Interviewer: What surface does the binder cover on this TerB family tellurite resistance protein from Clostridium?

The target sequence is: MNIREILKTEDSKLNFLRGLIRLSKIDGNVSDEEKLFFSQTAVQLEMKEESISLLENCWLSDEKIEVEFKTKRESLFFIQQAVQLCAMDGVYHDNEIKEIKLLGNELGLLESSIEKIEIWVEDGLKWQALGEHLLDIEA

The starting binder is: SSPKTIAYLISFMLQIPLDDLESALERRVRSGEVTPEEAQREYDEARRAADAIMPVVKAKLRASQQ

In silico complex, binder last:
């Protein structure tokens, strides 16, 4: 799956990063280090300075961060990446699960589609963790 | 909370040049510059290199939390 072909427009890129920032705020404010990496990601996505400036409002405001995408493919891709972010350290907390389900519902996705994505991402993470563990033991 | 977000963003940013490489390789296959098999080997090597970075990133971020 090609990131640049899925996130083609400034609006797609902005909404994608807005959604990830919403998830990163579950535990509190976005750190200065996180802001740097979000900004670096925006630059690598080739976002215009105007769009990057709009992104900064997400960590300055207490308002609910809402996201939208023009296609279902973009929405499904966002949910997949959101689950990757939340589950990356091997612990997928209930408040993150709830927020991802809220995001998926707000994007008009079926609950069953969200659950299939969650299973798929978690199985992939388990497979990667097993492979890393085997390499550490046999090395 | 902060360390896993940073690890994720690094992983995501590593994927962007892999996607660019894949697109460039597809063009080179269409032009006849490389075979599909040569293109696949080049992509797989780049993928393995990127994947090898993430355990190191995760370990460094966990150490910085302690």
């Amino acid at each position: 799956m090609n990131i640049r072909e899925i996130l083609k427009t400034e609006d797609s890129k902005l909404n994608f990063l807005r959604g990830l920032i919403r998830l990163s705020k579950i535990d509190g404010n976005v750190s200065d280090e996180e802001k740097l990496f979000f900004s670096q990601t925006a630059v690598q996505l080739e976002m215009k300075e105007e769009s990057i400036s709009l992104l900064e409002n997400c960590w300055l405001s207490d308002e609910k961060i809402e996201v939208e995408f023009k296609t279902k493919r973009e929405s499904l891709f966002f949910i997949q990446q959101a689950v990757q972010l939340c589950a990356m350290d091997g612990v997928y907390h209930d408040n993150e699960i709830k927020e991802i389900k809220l995001l998926g519902n707000e994007l008009g996705l079926l609950e069953s589609s969200i659950e299939k994505i969650e299973i798929w991402v978690e199985d992939g993470l388990k497979w990667q963790a097993l492979g890393e563990h085997l390499l550490d033991i046999e090395a | 909370s902060s360390p896993k977000t940073i690890a994720y963003l690094i992983s995501f940013m590593l994927q962007i040049p892999l996607d660019d490489l894949e697109s460039a390789l597809e063009r080179r296959v269409r032009s006849g510059e490389v075979t599909p098999e040569e293109a696949q080997r080049e992509y797989d090597e780049a993928r393995r290199a990127a994947d090898a970075i993430m355990p190191v990133v995760k370990a460094k971020l966990r150490a910085s939390q302690q």

Designer: A largely hydrophobic patch between helices, edged with polar residues. The binder's first helix lies across the target's Phe37, Phe38, Leu45, Leu85 and Met88, with salt bridges from binder Lys4 to target Glu96 and from binder Asp20 to target Arg4. All structures and binding effects here are model predictions, untested by experiment.

Interviewer: What does A7S+F12L+M54R do?

Designer: Predicted affinity falls. Binder Phe12 rests against the target's Ile3, Phe16, Thr41 and Leu45, whereas leucine reaches only Thr41, a plausible cause. Binder Ser7 keeps alanine's contact with target Met88, and Arg54 finds no lasting partner.

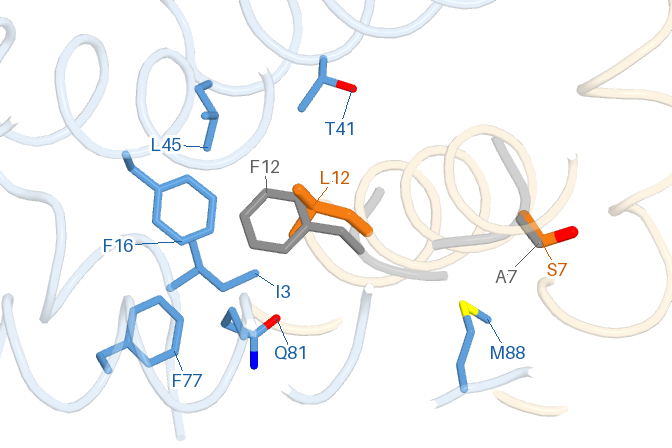
F12L and A7S near target Ile3, Phe16, Thr41, Leu45 and Met88, with old side chains gray, new ones orange and target residues blue. Each close-up shows one of several predicted models, with close polar atoms joined by dashes; the text follows the consensus of the predictions, so the two can differ.

Interviewer: And I16R+D20S?

Designer: It is expected to be a much weaker binder, with no reliable bound structure. Binder position 16 puts a charge where isoleucine met the target's Ile3 and Leu45, and position 20 gives up the charge that paired with target Arg4. Either could be responsible.

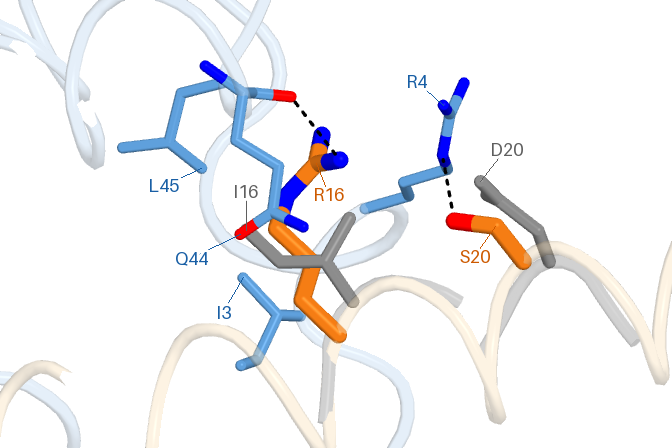
I16R and D20S near target Ile3, Arg4, Gln44 and Leu45.

Interviewer: What about L9Y+F12L?

Designer: Predicted affinity drops sharply, and the binder's placement becomes uncertain. Its Leu9 sits against the target's Phe37 and Phe38, where tyrosine may fit poorly, and the ring at binder position 12 is gone too.

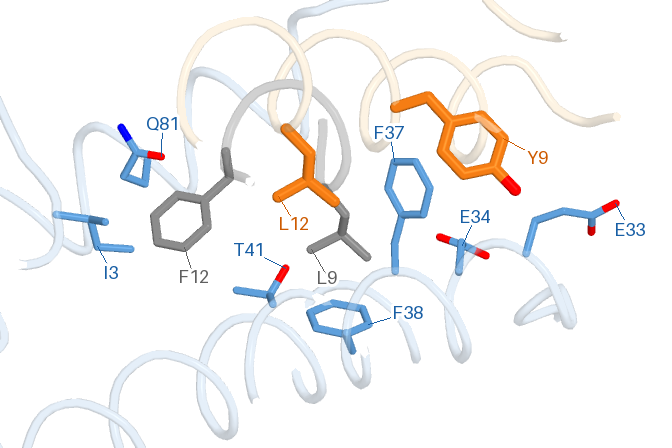
F12L and L9Y near target Ile3, Phe37, Phe38 and Thr41.

Interviewer: How does S1K+I6Y+D20Q fare?

Designer: Predicted affinity decreases greatly, leaving no dependable complex to inspect. Binder Ser1 only grazed the target, so I suspect replacing Ile6, which lay against target Glu33, Glu34 and Phe37, or neutralizing binder Asp20.

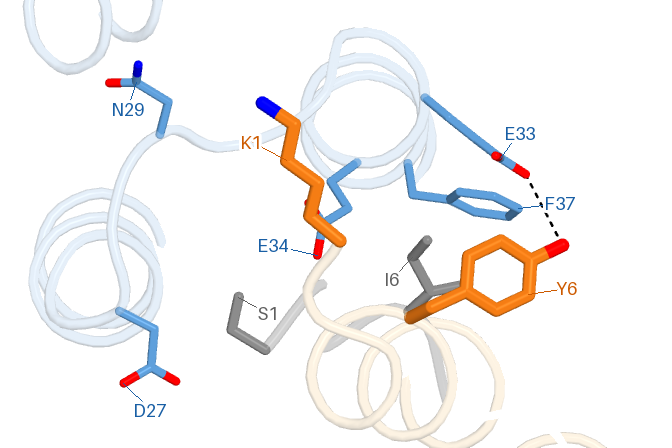
I6Y and S1K near target Asp27, Glu33, Glu34 and Phe37.

Interviewer: What happens with L9W+I16F?

Designer: This is expected to be a far weaker binder, without a trustworthy binding mode. Both mutations put rings where aliphatic side chains already met the target, so crowding is possible.

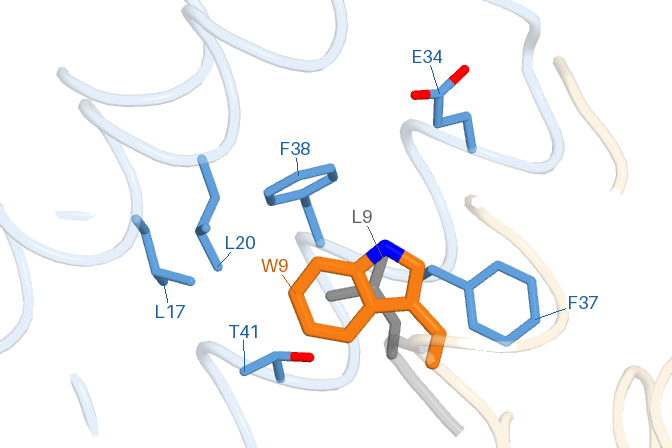
L9W near target Leu20, Phe37, Phe38 and Thr41.

Interviewer: And L9F+Q15M+D20T?

Designer: Predicted affinity decreases. Binder Phe9 adds contacts with the target's Leu20 and Thr41, but Met15 drifts from target Ile3, and Thr20 offers target Arg4 a hydrogen bond in place of a salt bridge. Hydrogen bonds to target Asn2 and Ser31 also go. Touching more residues need not mean fitting better.

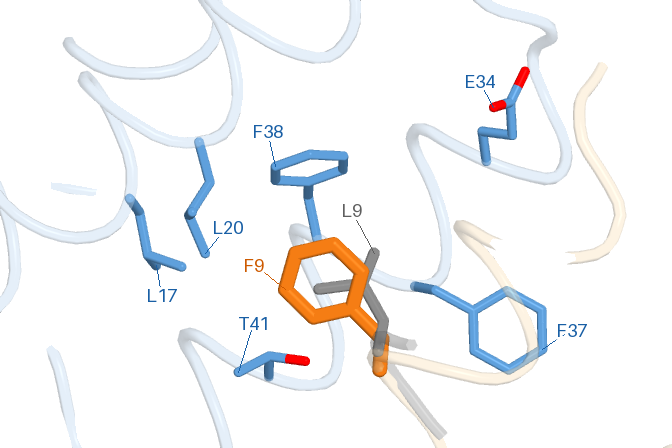
L9F near target Leu20, Phe37, Phe38 and Thr41.

Interviewer: What comes of I6V+F12A+I16L?

Designer: A steep fall in predicted affinity, with no convincing bound arrangement. Two of the binder's hydrophobic side chains shrink. Losing the Phe12 ring, which met the target's Phe16 and Leu45, seems the likeliest cause, though it isn't isolated.

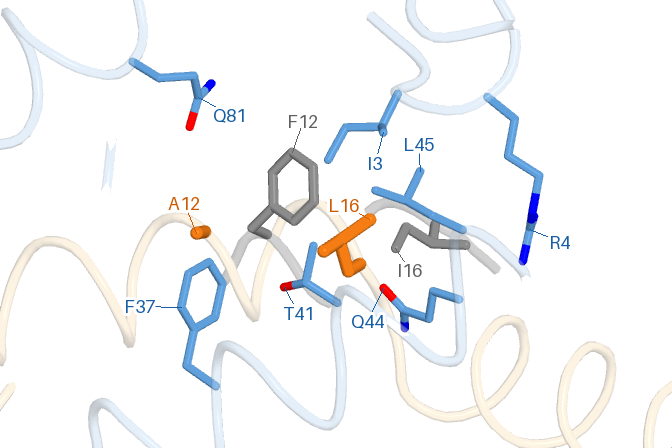
F12A and I16L near target Ile3, Thr41, Gln44 and Leu45.

Interviewer: How about L9P+I10T+P55A?

Designer: It is expected to be a much weaker binder, and its position is unresolved. Proline lacks the backbone hydrogen that a helix needs, so it may distort the binding helix. Threonine also makes binder position 10, beside target Phe37, more polar. Binder Pro55 hardly met the target.

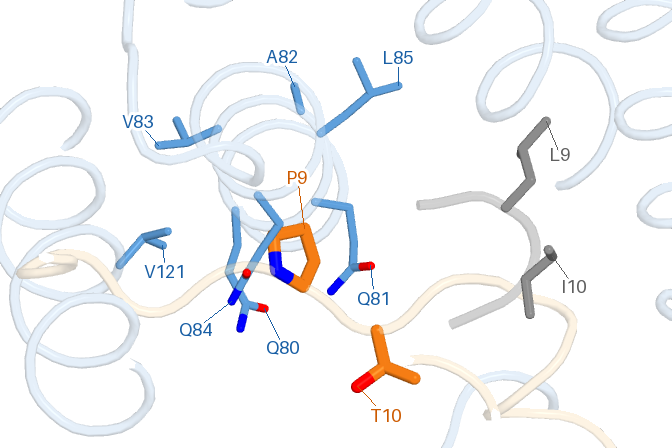
L9P and I10T, with the variant laid onto the earlier design's pose, shown with target Gln81, Gln84 and Leu85.

Interviewer: And L9H+I10A?

Designer: Predicted affinity falls a long way. Binder His9 still meets the target's Phe37 and Phe38 and adds a hydrogen bond to Thr41, while Ala10 scarcely reaches Phe37. That bond probably cannot repay the lost hydrophobic cover.

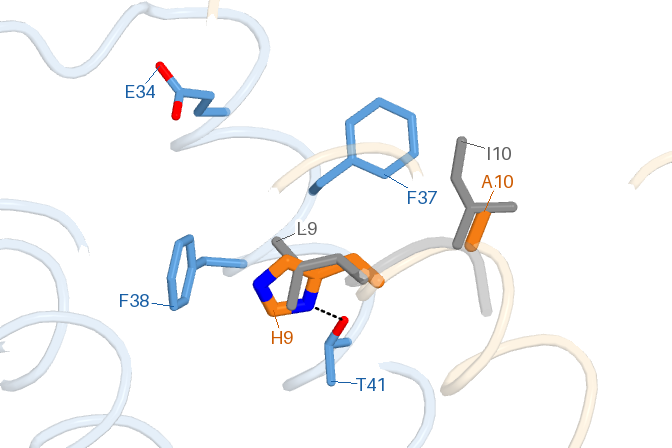
L9H and I10A near target Phe37, Phe38 and Thr41.

Interviewer: What does Y8F+I16L+P55E do?

Designer: Predicted affinity rises, and this variant becomes the running best. Binder Phe8 loses tyrosine's hydrogen bond to target Gln81 but rests against it, along with Leu20, Gln84, Leu85 and Met88. Binder Leu16 adds a contact with target Arg4, and Leu61 now meets target Met88 and Asp89. Binder Glu55 lies near target Glu132, a like charge that would ordinarily repel it.

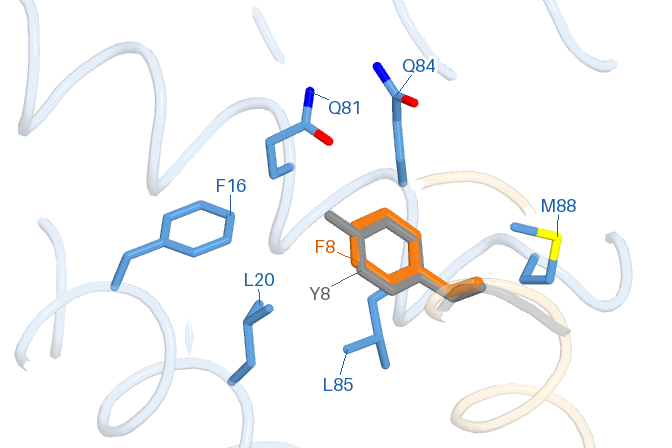
Y8F near target Leu20, Gln81, Gln84, Leu85 and Met88.

Interviewer: From there, what about L16E+K58Y?

Designer: Predicted affinity decreases sharply. Binder Glu16 gains a salt bridge to target Arg4 and a hydrogen bond to Gln44, but loses Leu45, while binder Tyr58 reaches target Met88. I infer that position 16 prefers a hydrophobic side chain, though the tyrosine could share the blame.

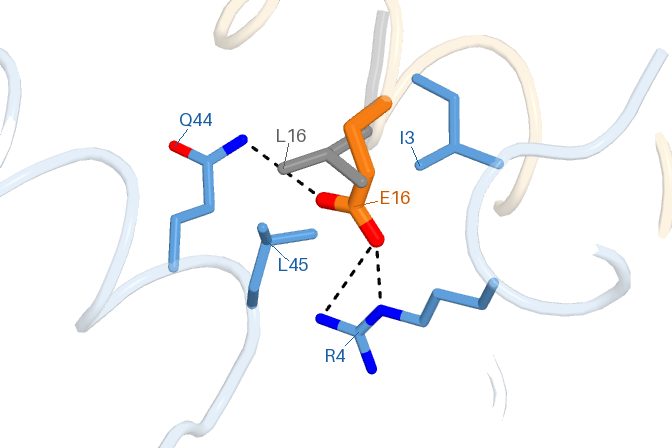
L16E near target Ile3, Arg4, Gln44 and Leu45.

Interviewer: And F8Y+L16I?

Designer: Predicted affinity is about the same, so the running best stays. The hydrogen bond to target Gln81 returns and binder position 16 stops touching target Arg4. Only P55E separates this variant from the start, which hints that it contributed to the earlier gain, although its contacts don't explain how.

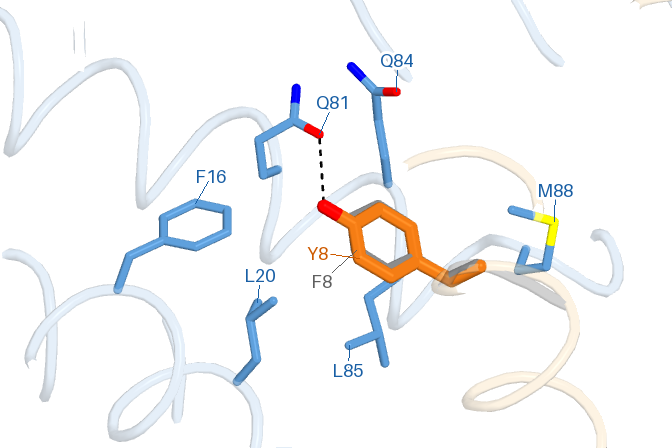
F8Y near target Leu20, Gln81, Gln84, Leu85 and Met88.

Interviewer: How does K4L+I10L fare?

Designer: It is expected to be a far weaker binder. Binder Lys4 forms salt bridges with the target's Asp89 and Glu96 and a hydrogen bond to the Cys86 backbone; leucine merely rests against Asp89. Binder Leu10 also loses hold of target Phe37, so both mutations may cost something.

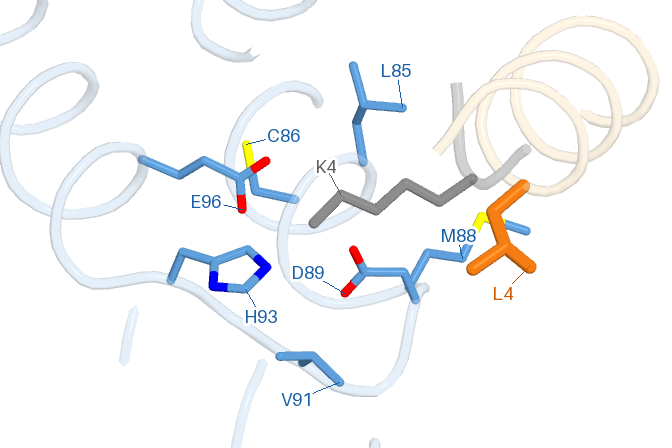
K4L near target Cys86, Met88, Asp89 and Glu96.

Interviewer: What about I6N+F12M?

Designer: Predicted affinity falls. Binder Asn6 gains a hydrogen bond to target Glu33 but loses contact with Glu34. Binder Met12 keeps the target's Ile3, Phe16 and Leu45 but misses Thr41. Both may cover the surface less well.

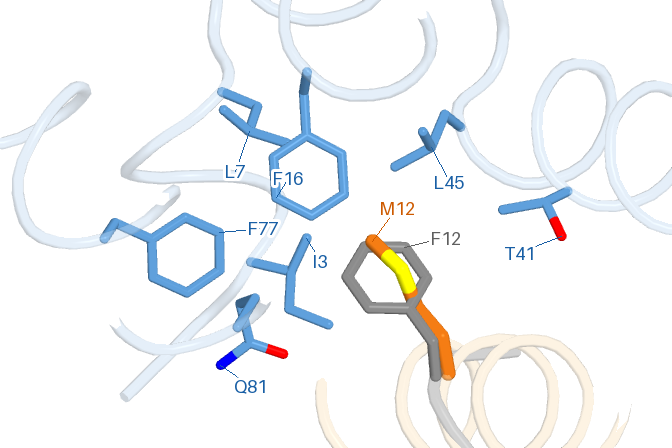
F12M near target Ile3, Phe16, Thr41 and Leu45.

Interviewer: And S2G+M13L?

Designer: Predicted affinity holds roughly steady, and neither mutation is kept. Binder position 2 only brushes the target either way. Binder Leu13 keeps the target's Gln40, Thr41 and Gln44 but loses Phe37, suggesting that methionine's contact with that ring is dispensable.

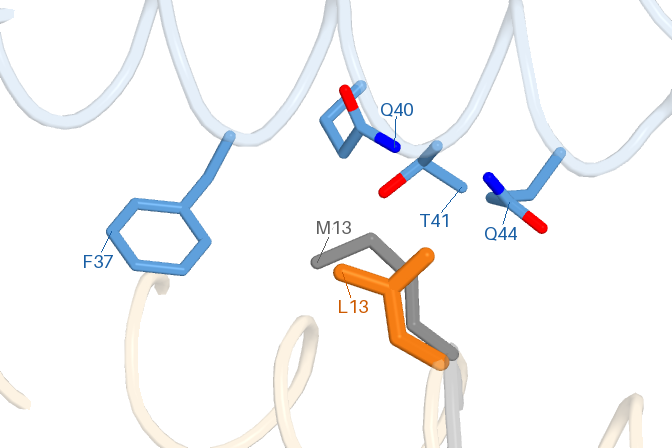
M13L near target Phe37, Gln40, Thr41 and Gln44.

Interviewer: What happens with K4Y+L9F+D19E?

Designer: There is a large decrease in predicted affinity. Binder Tyr4 touches target Met88 and Asp89 but has lost lysine's salt bridges and hydrogen bond, my main suspect. Binder Phe9 again reaches target Leu20 and Thr41, and Glu19 keeps the hydrogen bond to the backbone of target Ile3.

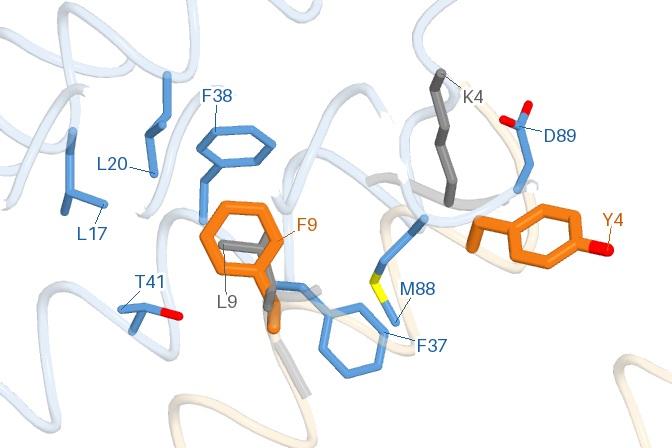
K4Y and L9F near target Phe37, Phe38, Met88 and Asp89.

Interviewer: How about S1K+I10N+L16V?

Designer: Predicted affinity falls steeply. Binder Lys1 touches target Asp27, but the shorter Val16 loses target Arg4 and Leu45, and Asn10 sets a polar amide against target Phe37. Poorer hydrophobic packing is the likely reason.

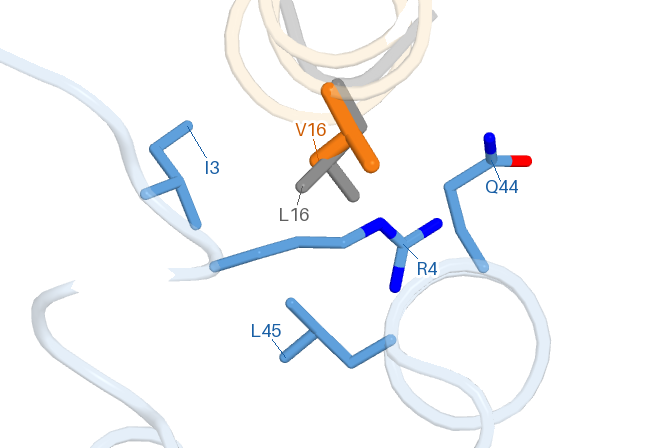
L16V near target Ile3, Arg4, Gln44 and Leu45.

Interviewer: And K4R+D19Q?

Designer: Predicted affinity is essentially unchanged, so the running best stands. The binder's new arginine keeps the bonds to target Cys86 and Glu96, though not the Asp89 salt bridge, which suggests either positive side chain can serve. Binder Gln19 hydrogen-bonds to the backbone of target Met1 and Ile3.

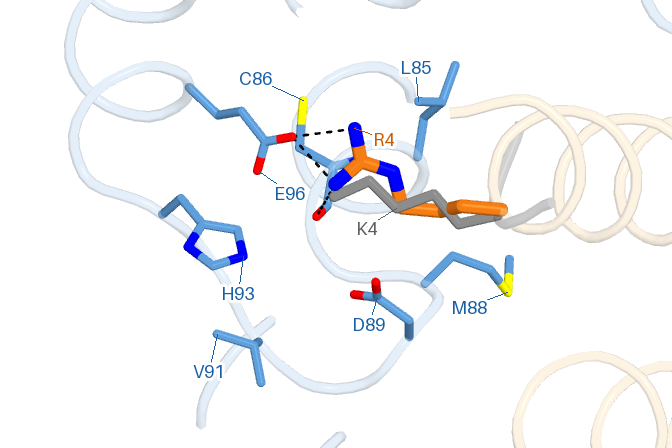
K4R near target Cys86, Met88, Asp89 and Glu96.

Interviewer: What does M13R+P17S do?

Designer: Predicted affinity increases, and both mutations join the running best. Binder Arg13 gives up target Phe37 but hydrogen-bonds to Gln40 and Gln44, and Ser17 bonds to Gln44, which proline only grazed. Hydrogen-bond donors plausibly suit this polar edge, and removing proline may ease the helix, but the two effects can't be separated.

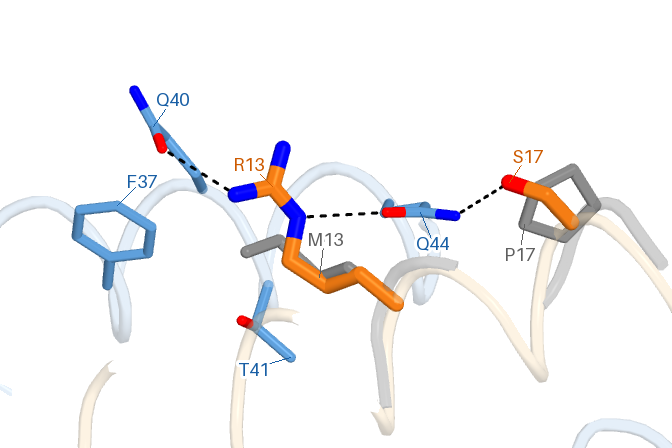
M13R and P17S near target Phe37, Gln40, Thr41 and Gln44.

Interviewer: Which design is best overall?

Designer: The one carrying Y8F+M13R+I16L+P17S+P55E. It is expected to be a much stronger binder than the start, with a confidently modelled interface.

Its sequence is: SSPKTIAFLISFRLQLSLDDLESALERRVRSGEVTPEEAQREYDEARRAADAIMEVVKAKLRASQQ

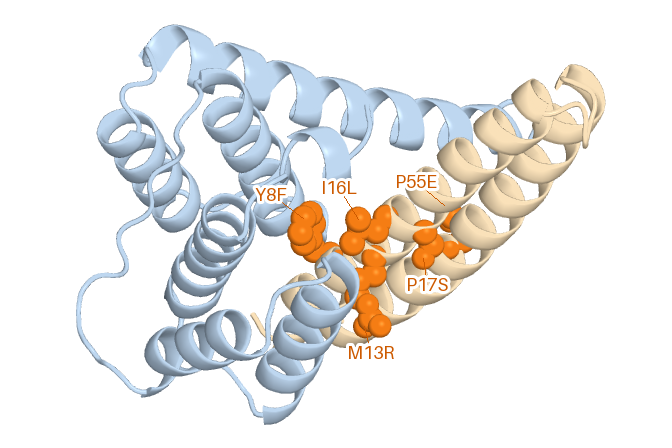
The whole final complex, with the target pale blue, the binder pale orange and side chains that differ from the start as orange spheres.

Interviewer: So what does this target want from a binder?

Designer: The predictions favor a helix with a close-fitting hydrophobic face: binder Ile6, Leu9 and Ile10 around target Phe37, an aromatic ring at binder position 8 against target Leu85 and Met88, and binder Phe12 with leucine or isoleucine at 16 against target Ile3 and Leu45.

At the edges, they favor lysine or arginine at binder position 4 facing target Glu96, binder Asp20 facing target Arg4, and hydrogen-bond donors at binder positions 13 and 17 for target Gln40 and Gln44. Binder Glu55 is retained without a clear explanation.

Since the mutations came in groups, these preferences are inferences. The predictions argue against rings or proline at binder position 9, shrinking 12, charging or shortening 16, neutralizing 4 or 20, and trading hydrophobic cover for an extra polar bond.